The target is a bacterial phosphoglucomutase.

Target sequence: MTEEFGAPCYARIDAPATPEEKNKLKKLSAEDVKASEFAGEKIVGKYTSAAGNNEAIGGLKVATENGWFAARPSGTEDVYKIYAESFKSEEHLKQIQKEAQELVKEVLSPQPQKA

Starting minibinder: GNNDDDAEARLRRRLKKSDKYFSILRDVEDEAEELFKKAKKINKKKVKKKIRKIVKKFAKKFNKIIADDEDDDERLKKMKKEEKKDFLKKIDKL

The two are predicted to dock like this:
């Protein structure tokens, strides 16, 4: 059987999360995600659990042309889980996973106000 | 051409399937959470059996999503196994 490259790849990773961080992840809005690019691509969709946005995931999903991630708080553990898929490569999947952790960490942190 | 953008169509299909997967996960987590709230009052072995029933009830739904995705990926299968393991592991911590 020939080896296939560029096939879609999925992964899940877990990150530690306090109850407060999990609750904040549940309540994010699309406006809380300031970035316009992710993993070297333009963001084409931001989906959150804010009322009526996308309650299916209970967290944050960010999509680009060739991939996406979803960060969901665990209902059973003190973690949030990052699910990711890349349509390009394993290397792109790893980039998505790394940048998703960074982005989620950033949006869960207190942010200075610039007013 | 009109719908010839493979990347956009693929993204839309995959986002839809992921939403279906997450909807099932949320249902499983909600049922498991109700049992975990009761675990302090009932036998842990009984809670474990009920969690296994919940996971088995939803296993057909998870397998259907995988089977409907023409490309059953070993990673998707692994994620399903890890989700089941997470629910059962929670019981051991109680």
């Amino acid at each position: 059987m020939t080896e296939e490259f560029g096939a879609p790849c999925y992964a899940r990773i877990d990150a530690p999360a306090t109850p407060e961080e999990k609750n904040k992840l549940k309540k994010l809005s699309a406006e809380d995600v300031k970035a316009s690019e992710f993993a070297g691509e333009k963001i084409v969709g931001k989906y959150t659990s804010a009322a009526g946005n996308n309650e299916a995931i209970g967290g944050l999903k960010v999509a680009t042309e060739n991939g996406w991630f979803a960060a969901r708080p665990s209902g059973t553990e003190d973690v949030y889980k990052i699910y990711a898929e890349s349509f390009k490569s394993e290397e792109h999947l790893k980039q998505i996973q790394k940048e998703a952790q960074e982005l989620v960490k950033e949006v869960l942190s207190p942010q200075p106000q610039k007013a | 051409g009109n719908n010839d953008d493979d990347a956009e169509a693929r993204l839309r299909r995959r986002l839809k399937k992921s939403d279906k997967y997450f909807s099932i996960l949320r249902d499983v987590e909600d049922e498991a959470e109700e049992l975990f709230k009761k675990a302090k009052k009932i036998n842990k072995k009984k809670v474990k059996k009920k969690i296994r029933k919940i996971v088995k009830k939803f296993a057909k739904k998870f397998n259907k999503i995988i089977a409907d995705d023409e490309d059953d990926d070993e990673r998707l299968k692994k994620m399903k196994k890890e989700e089941k393991k997470d629910f059962l592991k929670k019981i051991d911590k109680l």

All structures and binding outcomes here are computed, and none has been measured.

## Mutant 1: positions 11 and 83

The binder gets threonine in place of Leu11, a first-helix residue against the target's Ala63 and Phe87, and aspartate in place of Glu83, a third-helix residue bound to the target's Arg12, Lys81 and Tyr83. Predicted affinity stands about level with the starting design, which remains the running best. The binder shifts, Thr11 meets the target's Glu65, and Asp83 keeps Arg12 but trades its other partners for the target's Tyr10. Gains and losses may cancel.

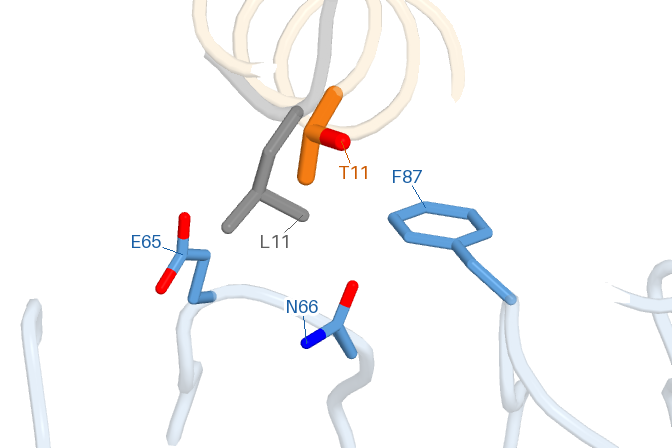
Threonine (orange) in place of Leu11 (gray, overlaid on the new pose), near the target's Glu65, Asn66 and Phe87 (blue). Here and below, any dashes link polar atoms that lie close in one sampled model; the text counts only contacts that most of the models share.

## Mutant 2: positions 7, 83 and 90

Aspartate in place of Glu83 returns, with proline in place of Ala7, which has no steady contact, and leucine in place of Lys90, which rests on the target's Thr76. The computation predicts much stronger binding, and all three carry forward as the running best. Asp83 keeps both salt bridges and the hydrogen bond to the target's Tyr83, and now packs against that tyrosine too. Pro7 grazes the target's Glu65, and Leu90 stays on Thr76. The shorter acid may fit more snugly, but the credit cannot be divided.

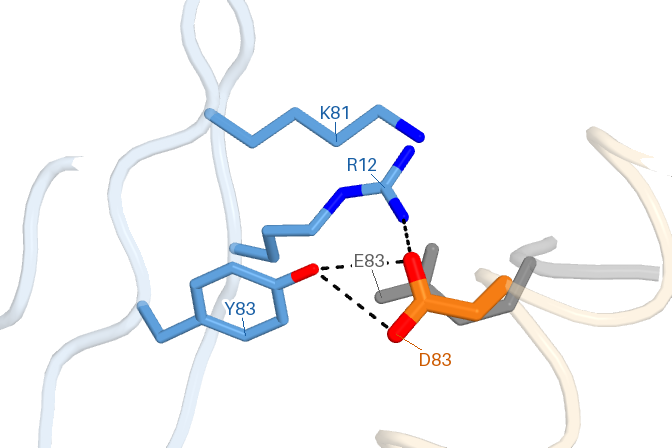
Aspartate in place of Glu83, with the target's Arg12, Lys81 and Tyr83.

## Mutant 3: positions 11, 19 and 23

Here we have threonine in place of Leu11, threonine in place of Asp19 and alanine in place of Ser23. The originals respectively pack on the target's Phe87, pair with its Lys61 and brush its Ala56. The binder is predicted to bind far more loosely than the running best. Thr11 still reaches Phe87 and Ala23 has no steady partner, while Thr19 offers Lys61 only a hydrogen bond. Losing that charge pair plausibly hurts, though the whole pose also moves.

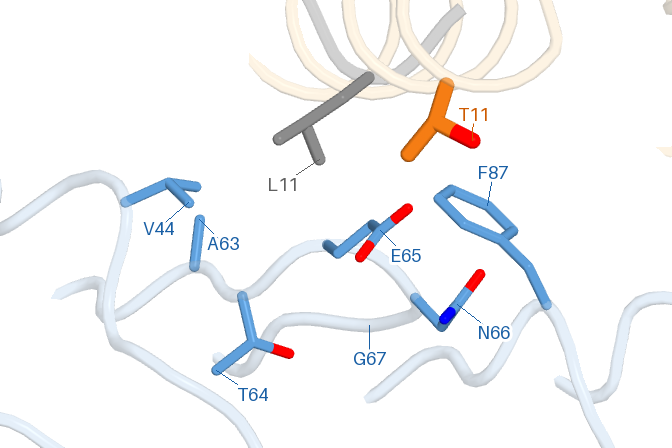
Threonine in place of Leu11, near the target's Ala63, Glu65 and Phe87.

## Mutant 4: positions 25, 33 and 83

This mutant has glutamate in place of Leu25, which lies against the target's Arg72, arginine in place of Glu33, which skims its Gly75, and glutamate in place of Asp83, the partner of its Arg12, Lys81 and Tyr83. Predicted affinity falls sharply from the running best. Glu25 pairs with Arg72 and Lys81, and Arg33 bonds to the Gly75 backbone. However, the binder's Glu29 loses Arg72, and Glu83 no longer packs on the tyrosine. The new charge pairs may not repay the cost of taking an acid out of water.

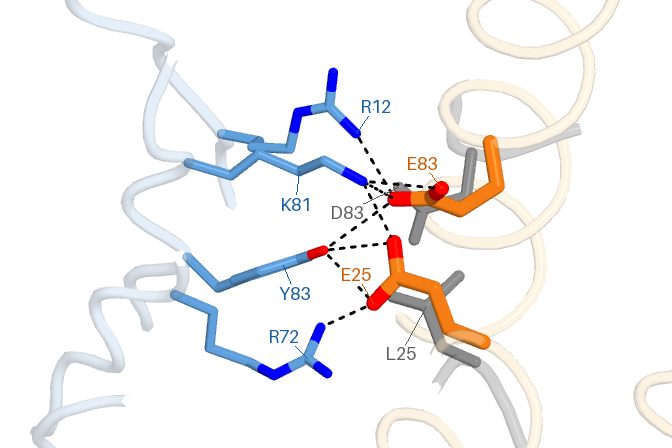
Glutamates in place of Leu25 and Asp83, with the target's Arg12, Arg72, Lys81 and Tyr83.

## Mutant 5: positions 11, 14 and 22

The first helix takes isoleucine in place of Leu11, glutamate in place of Arg14 and leucine in place of Phe22. Leu11 and Arg14 touch the target's Phe87, Arg14 also pairs with its Glu85, and Phe22 covers its Trp68, Ala70, Arg72 and Tyr83. Predicted affinity stands far below the running best. In a shifted pose, Ile11 moves to the target's Glu65, Glu14 cannot pair with Glu85, and Leu22 exchanges Arg72 for the target's Lys61. Both the charge reversal and the missing ring are suspects.

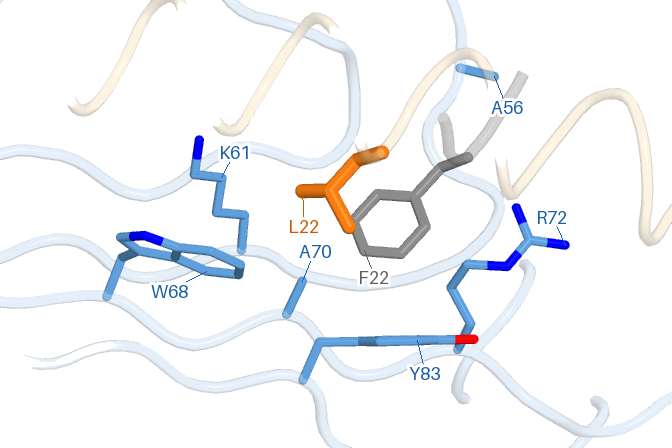
Leucine in place of Phe22, with the target's Lys61, Trp68, Ala70, Arg72 and Tyr83.

## Mutant 6: positions 15, 25 and 82

Next come alanine in place of Leu15, proline in place of Leu25 and aspartate in place of Glu82. Leu15 sits on the target's Lys61 and Trp68, Leu25 on its Arg72, and Glu82 against its Tyr10 and Arg12. Binding is predicted to be much weaker than for the running best. The mutant cannot be placed reliably, so its contacts are unknown. Alanine removes hydrophobic surface, and a mid-helix proline probably disrupts the backbone.

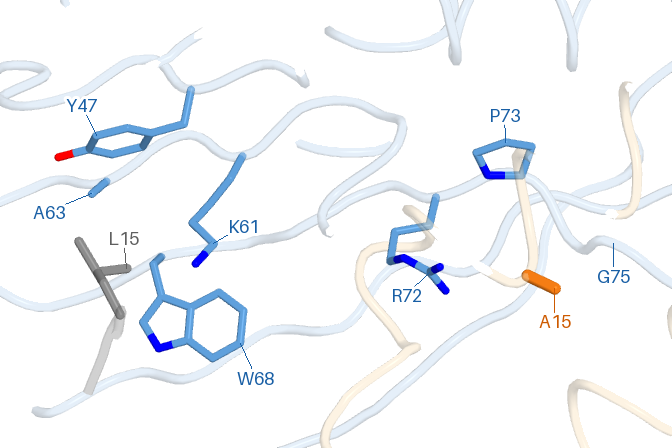
Alanine in place of Leu15, overlaid on the earlier pose near the target's Tyr47, Lys61, Ala63 and Trp68.

## Mutant 7: positions 21 and 29

The mutations are glutamate in place of Tyr21, which has no lasting target contact, and glutamine in place of Glu29, which pairs with the target's Arg72. The binder is expected to bind much more loosely than the running best. Gln29 keeps only a hydrogen bond to Arg72, and the binder's Leu25 slips off that arginine. The charge probably matters, although Glu21, still out of contact, could also unsettle the binder's fold.

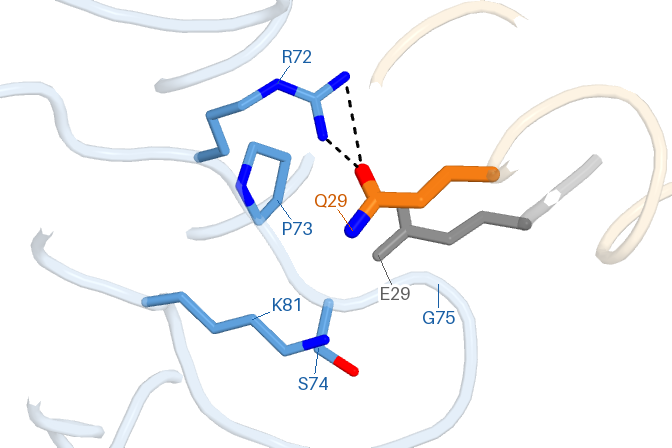
Glutamine in place of Glu29, near the target's Arg72, Gly75 and Lys81.

## Mutant 8: positions 14 and 75

The binder takes histidine in place of both Arg14 and Arg75. Each arginine pairs with the target's Glu85, while Arg14 also touches its Phe87 and Arg75 its Tyr10. Predicted affinity improves, and this becomes the running best. Both salt bridges go, but His14 hydrogen-bonds to Glu85, both rings pack against it, and the aromatic contacts survive. Compact rings may suit this patch better than two long, flexible cations, though neither histidine is tested alone.

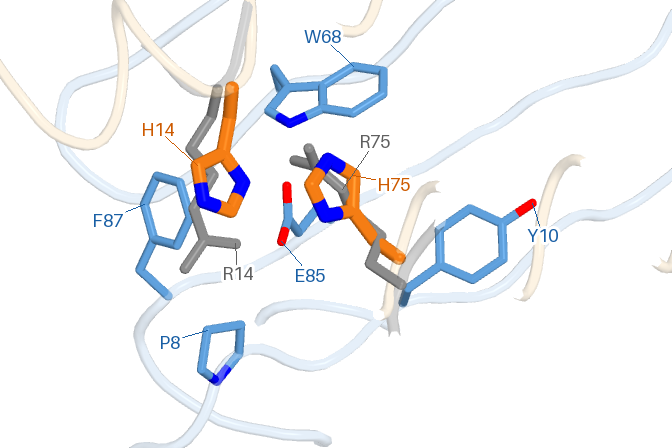
Histidines in place of Arg14 and Arg75, with the target's Tyr10, Glu85 and Phe87.

## Mutant 9: positions 15 and 83

Methionine goes in place of Leu15, which contacts the target's Tyr47, Lys61, Ala63 and Trp68, and glutamate in place of Asp83, bound to its Arg12, Lys81 and Tyr83. Predicted affinity stands below the running best. Met15 keeps the same partners, and Glu83 keeps its polar bonds but again stops packing on the tyrosine. Both side chains are more flexible and may cost more to hold still.

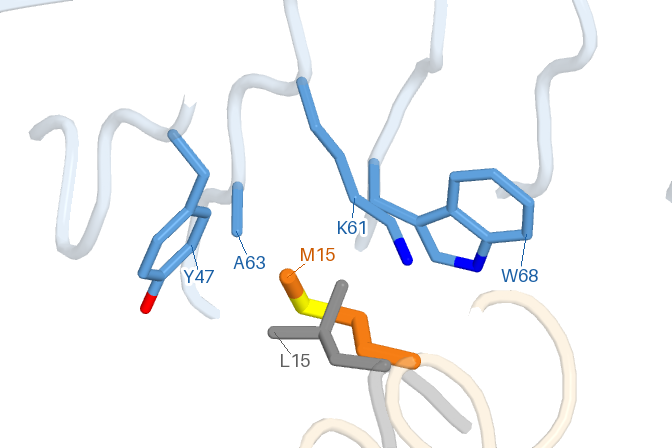
Methionine in place of Leu15, with the target's Tyr47, Lys61, Ala63 and Trp68.

## Mutant 10: positions 10 and 79

This one has tyrosine in place of Arg10, which leans on the target's Phe87, and leucine in place of Met79, which lies across its Tyr10, Trp68 and Tyr83. The prediction is for much weaker binding than the running best. The new tyrosine adds the target's Phe5, while Leu79 gives up Trp68 for the target's Ala11 and Arg12. The binder's Lys78 and Glu82 lose contacts with the target's Tyr10, suggesting that branched leucine seats the third helix less well.

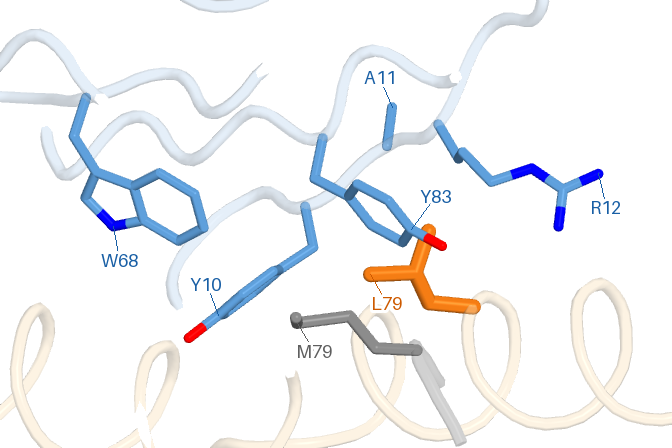
Leucine in place of Met79, with the target's Tyr10, Ala11, Arg12, Trp68 and Tyr83.

## Mutant 11: positions 23 and 83

Now we have asparagine in place of Ser23, currently without a steady partner, and phenylalanine in place of Asp83, which holds the target's Arg12, Lys81 and Tyr83. The binder is predicted to bind far more loosely than the running best. Asn23 just reaches the target's Ala56. Phe83 packs on the tyrosine but forfeits both salt bridges and the hydrogen bond, probably a poor exchange beside two positive charges.

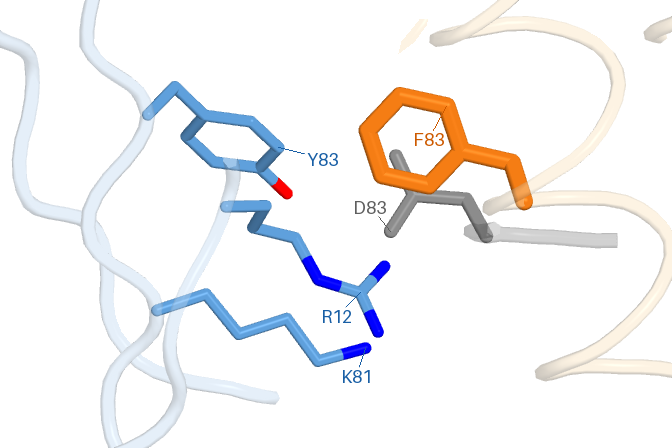
Phenylalanine in place of Asp83, with the target's Arg12, Lys81 and Tyr83.

## Mutant 12: positions 11 and 14

The binder receives glutamine in place of Leu11, which touches the target's Ala63, Glu65 and Phe87, and tyrosine in place of His14, which meets its Glu85 and Phe87. Predicted affinity drops far below the running best. Tyr14 keeps those partners and adds the target's Pro8, but Gln11 only grazes Phe87 and the target's Asn66, and the binder's Leu15 loses the target's Lys61. Polar glutamine may pack poorly, or the larger ring may displace the helix.

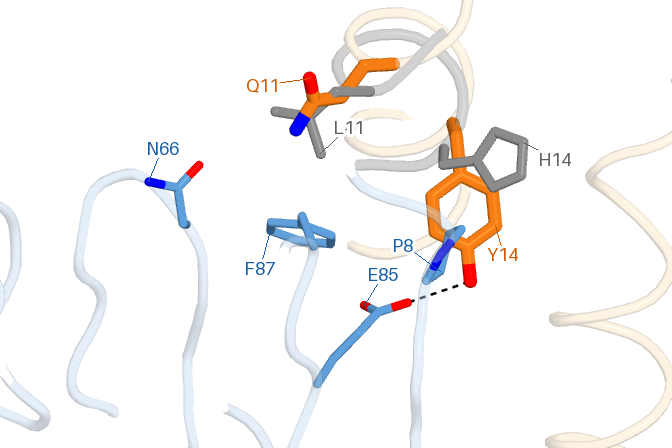
Glutamine in place of Leu11 and tyrosine in place of His14, with the old binder overlaid, near the target's Pro8, Asn66, Glu85 and Phe87.

## Mutant 13: positions 10 and 33

Valine goes in place of Arg10, on the target's Phe87, and glycine in place of Glu33, which brushes its Gly75 and Thr76. Predicted affinity stands roughly level with the running best, which is kept. Both new residues retain those contacts, suggesting that neither original charge is essential.

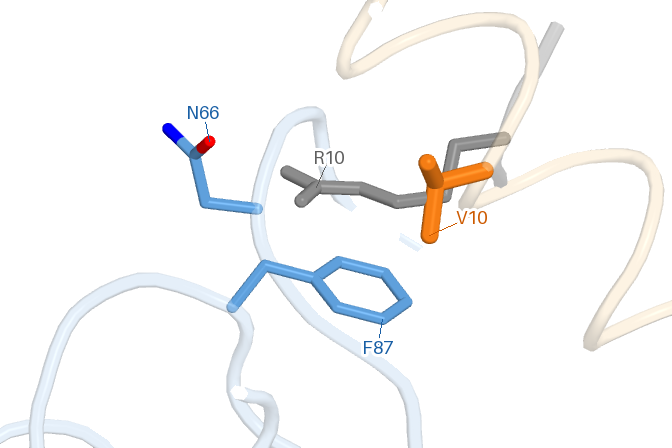
Valine in place of Arg10, near the target's Asn66 and Phe87.

## Mutant 14: positions 28 and 33

This mutant has alanine in place of Val28, which makes no steady contact, and lysine in place of Glu33, at the fringe of the target's Gly75 and Thr76. Binding is predicted to strengthen, and both mutations enter the running best. Ala28 stays out of contact and Lys33 only skims Gly75. Elsewhere, the binder's Asp19 gains a hydrogen bond to the target's Asn54, and its Glu29 settles against Thr76. The mutated residues' own contacts do not explain the gain.

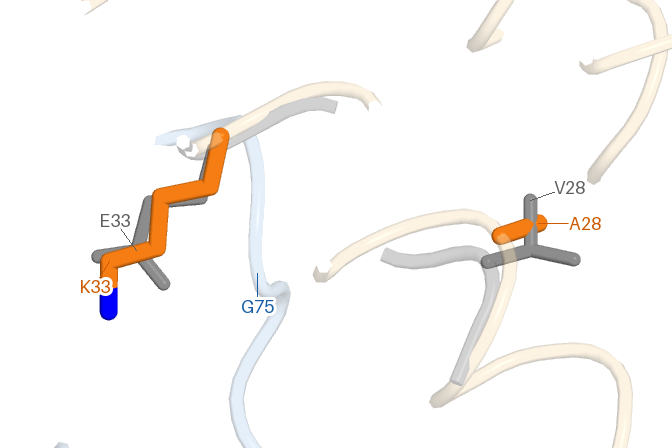
Alanine in place of Val28 and lysine in place of Glu33, with the target's Gly75.

## Mutant 15: positions 78 and 86

The third helix takes arginine in place of both Lys78 and Asp86. Lys78 rests on the target's Tyr10, and Asp86 pairs with its Arg12 and Lys81, despite lying near its Asp14 and Glu77. The binder is expected to bind much more loosely than the running best. No dependable pose emerges, but repulsion between Arg86 and the two basic target residues is a reasonable guess.

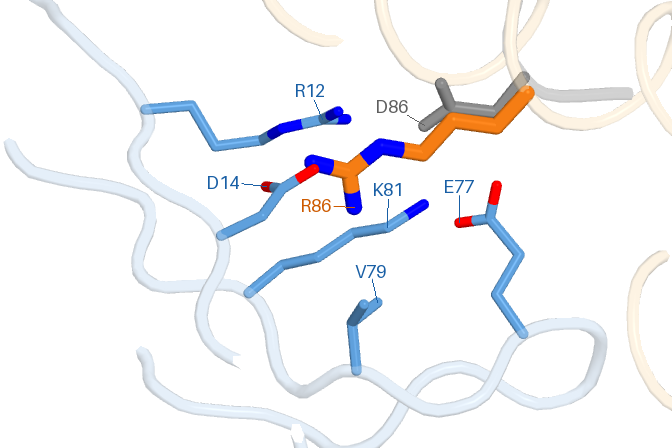
Arginine in place of Asp86, overlaid on the earlier pose near the target's Arg12, Asp14, Glu77 and Lys81.

## Mutant 16: positions 26 and 83

Lysine goes in place of Arg26, which bonds to the backbone of the target's Glu55, and serine in place of Asp83, the partner of its Arg12, Lys81 and Tyr83. Predicted affinity diminishes relative to the running best. Lys26 loses the backbone bond and only brushes the target's Ala56 and Arg72, while Ser83 scarcely reaches Arg12. Either loss of polar bonding could account for the decline.

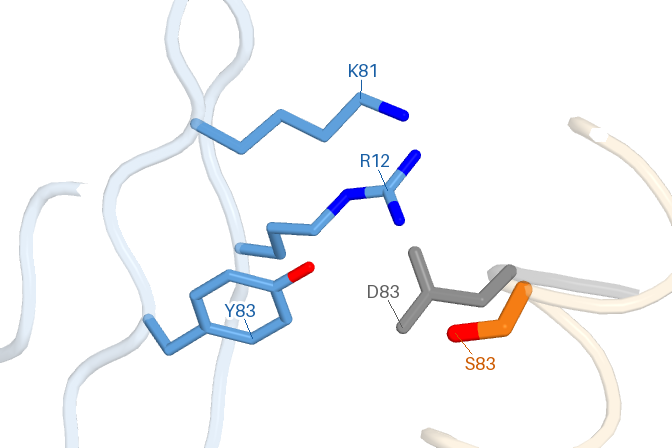
Serine in place of Asp83, with the target's Arg12, Lys81 and Tyr83.

## Mutant 17: positions 14 and 22

Here the binder has arginine in place of His14, which contacts the target's Glu85 and Phe87, and leucine in place of Phe22, which spans its Ile57, Ala70, Arg72 and Tyr83. Predicted affinity stands far below the running best. Arg14 restores the salt bridge to Glu85, but Leu22 loses Ile57 and Ala70. Leucine probably underfills this site, though undoing the histidine may contribute.

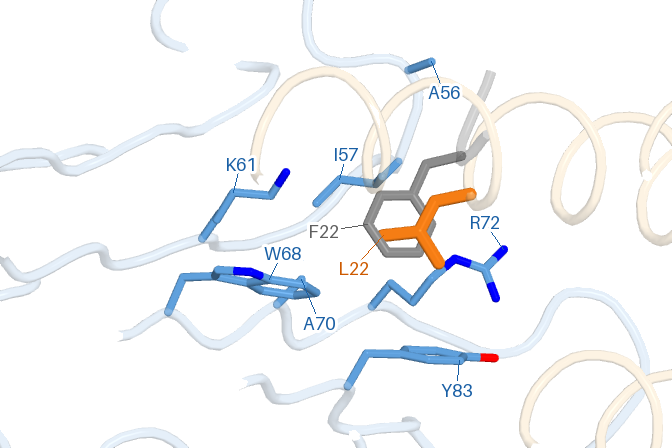
Leucine in place of Phe22, with the target's Ile57, Ala70, Arg72 and Tyr83.

## Mutant 18: positions 15, 22 and 78

Methionines go in place of Leu15 and Phe22, and phenylalanine in place of Lys78. Leu15 touches the target's Lys61, Ala63 and Trp68, Phe22 its Ile57, Ala70, Arg72 and Tyr83, and Lys78 its Tyr10. The computation predicts far weaker binding than for the running best. Met15 trades Ala63 for the target's Tyr47, and Phe78 spreads onto the target's Ala11 and Arg12 as the binder's Met79 and Glu82 lose contacts with Tyr10. Met22 drops Ile57 and Ala70, again suggesting that a ring fits best.

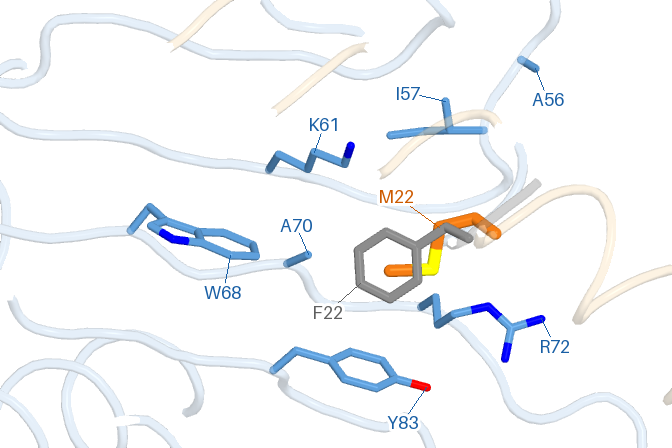
Methionine in place of Phe22, with the target's Ile57, Ala70, Arg72 and Tyr83.

## Mutant 19: positions 15 and 19

The binder has methionine in place of Leu15, against the target's Lys61, Ala63 and Trp68, and leucine in place of Asp19, which bonds to its Asn54 and Lys61. It is predicted to bind more loosely than the running best. Leu19 packs against the target's Tyr47, Ala50, Ile57 and Lys61, while Met15 retains only Ala63. The added hydrophobic contact apparently does not make up for the lost polar bonds and packing.

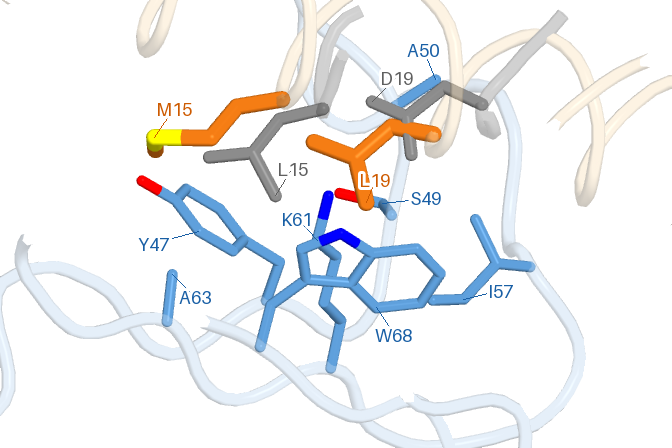
Methionine in place of Leu15 and leucine in place of Asp19, with the target's Tyr47, Ala50, Ile57, Lys61, Ala63 and Trp68.

## What the target wants

The best design overall is mutant 14, which has a confidently modelled interface and is predicted to bind far better than the start. It carries Pro7, His14, Ala28, Lys33, His75, Asp83 and Leu90.

Final sequence: GNNDDDPEARLRRHLKKSDKYFSILRDAEDEAKELFKKAKKINKKKVKKKIRKIVKKFAKKFNKIIADDEDDDEHLKKMKKEDKKDFLKLIDKL

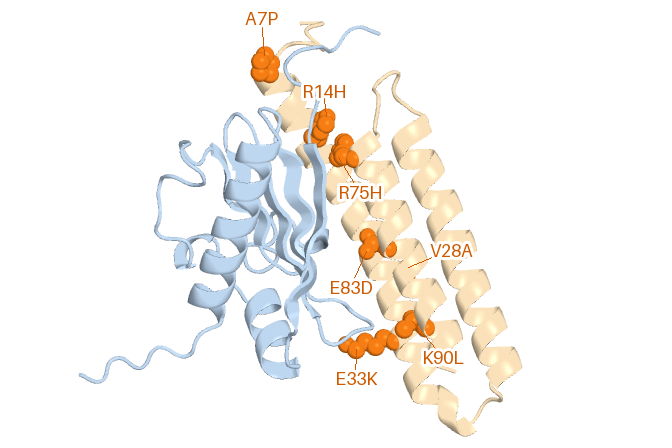
The final complex, with the target pale blue, the binder pale orange and side chains that differ from the start as orange spheres.

Since mutations always come in groups, these preferences are inferences. On the binder's first helix, the predictions favor phenylalanine at 22, over the target's Ile57, Ala70, Arg72 and Tyr83. They favor leucines at 11, 15 and 25, against the target's Phe87, Trp68 and Arg72 respectively, although one mutant tolerates threonine at 11. On the third helix, methionine at 79 is preferred against the target's Tyr10 and Tyr83.

The target's basic residues call for acids on the binder: Asp19 for Lys61, Glu29 for Arg72, and Asp83 and Asp86 for Arg12 and Lys81, with aspartate generally ahead of glutamate at 83. Around the target's Glu85, histidines at binder positions 14 and 75 together are predicted to outperform arginines. Binder positions 10 and 33 accept some changes.

The predictions argue against neutralizing or reversing those acids, putting an aliphatic side chain at 22 or methionine at 15, and placing proline mid-helix. They also give little reason to add contacts at the expense of existing ones.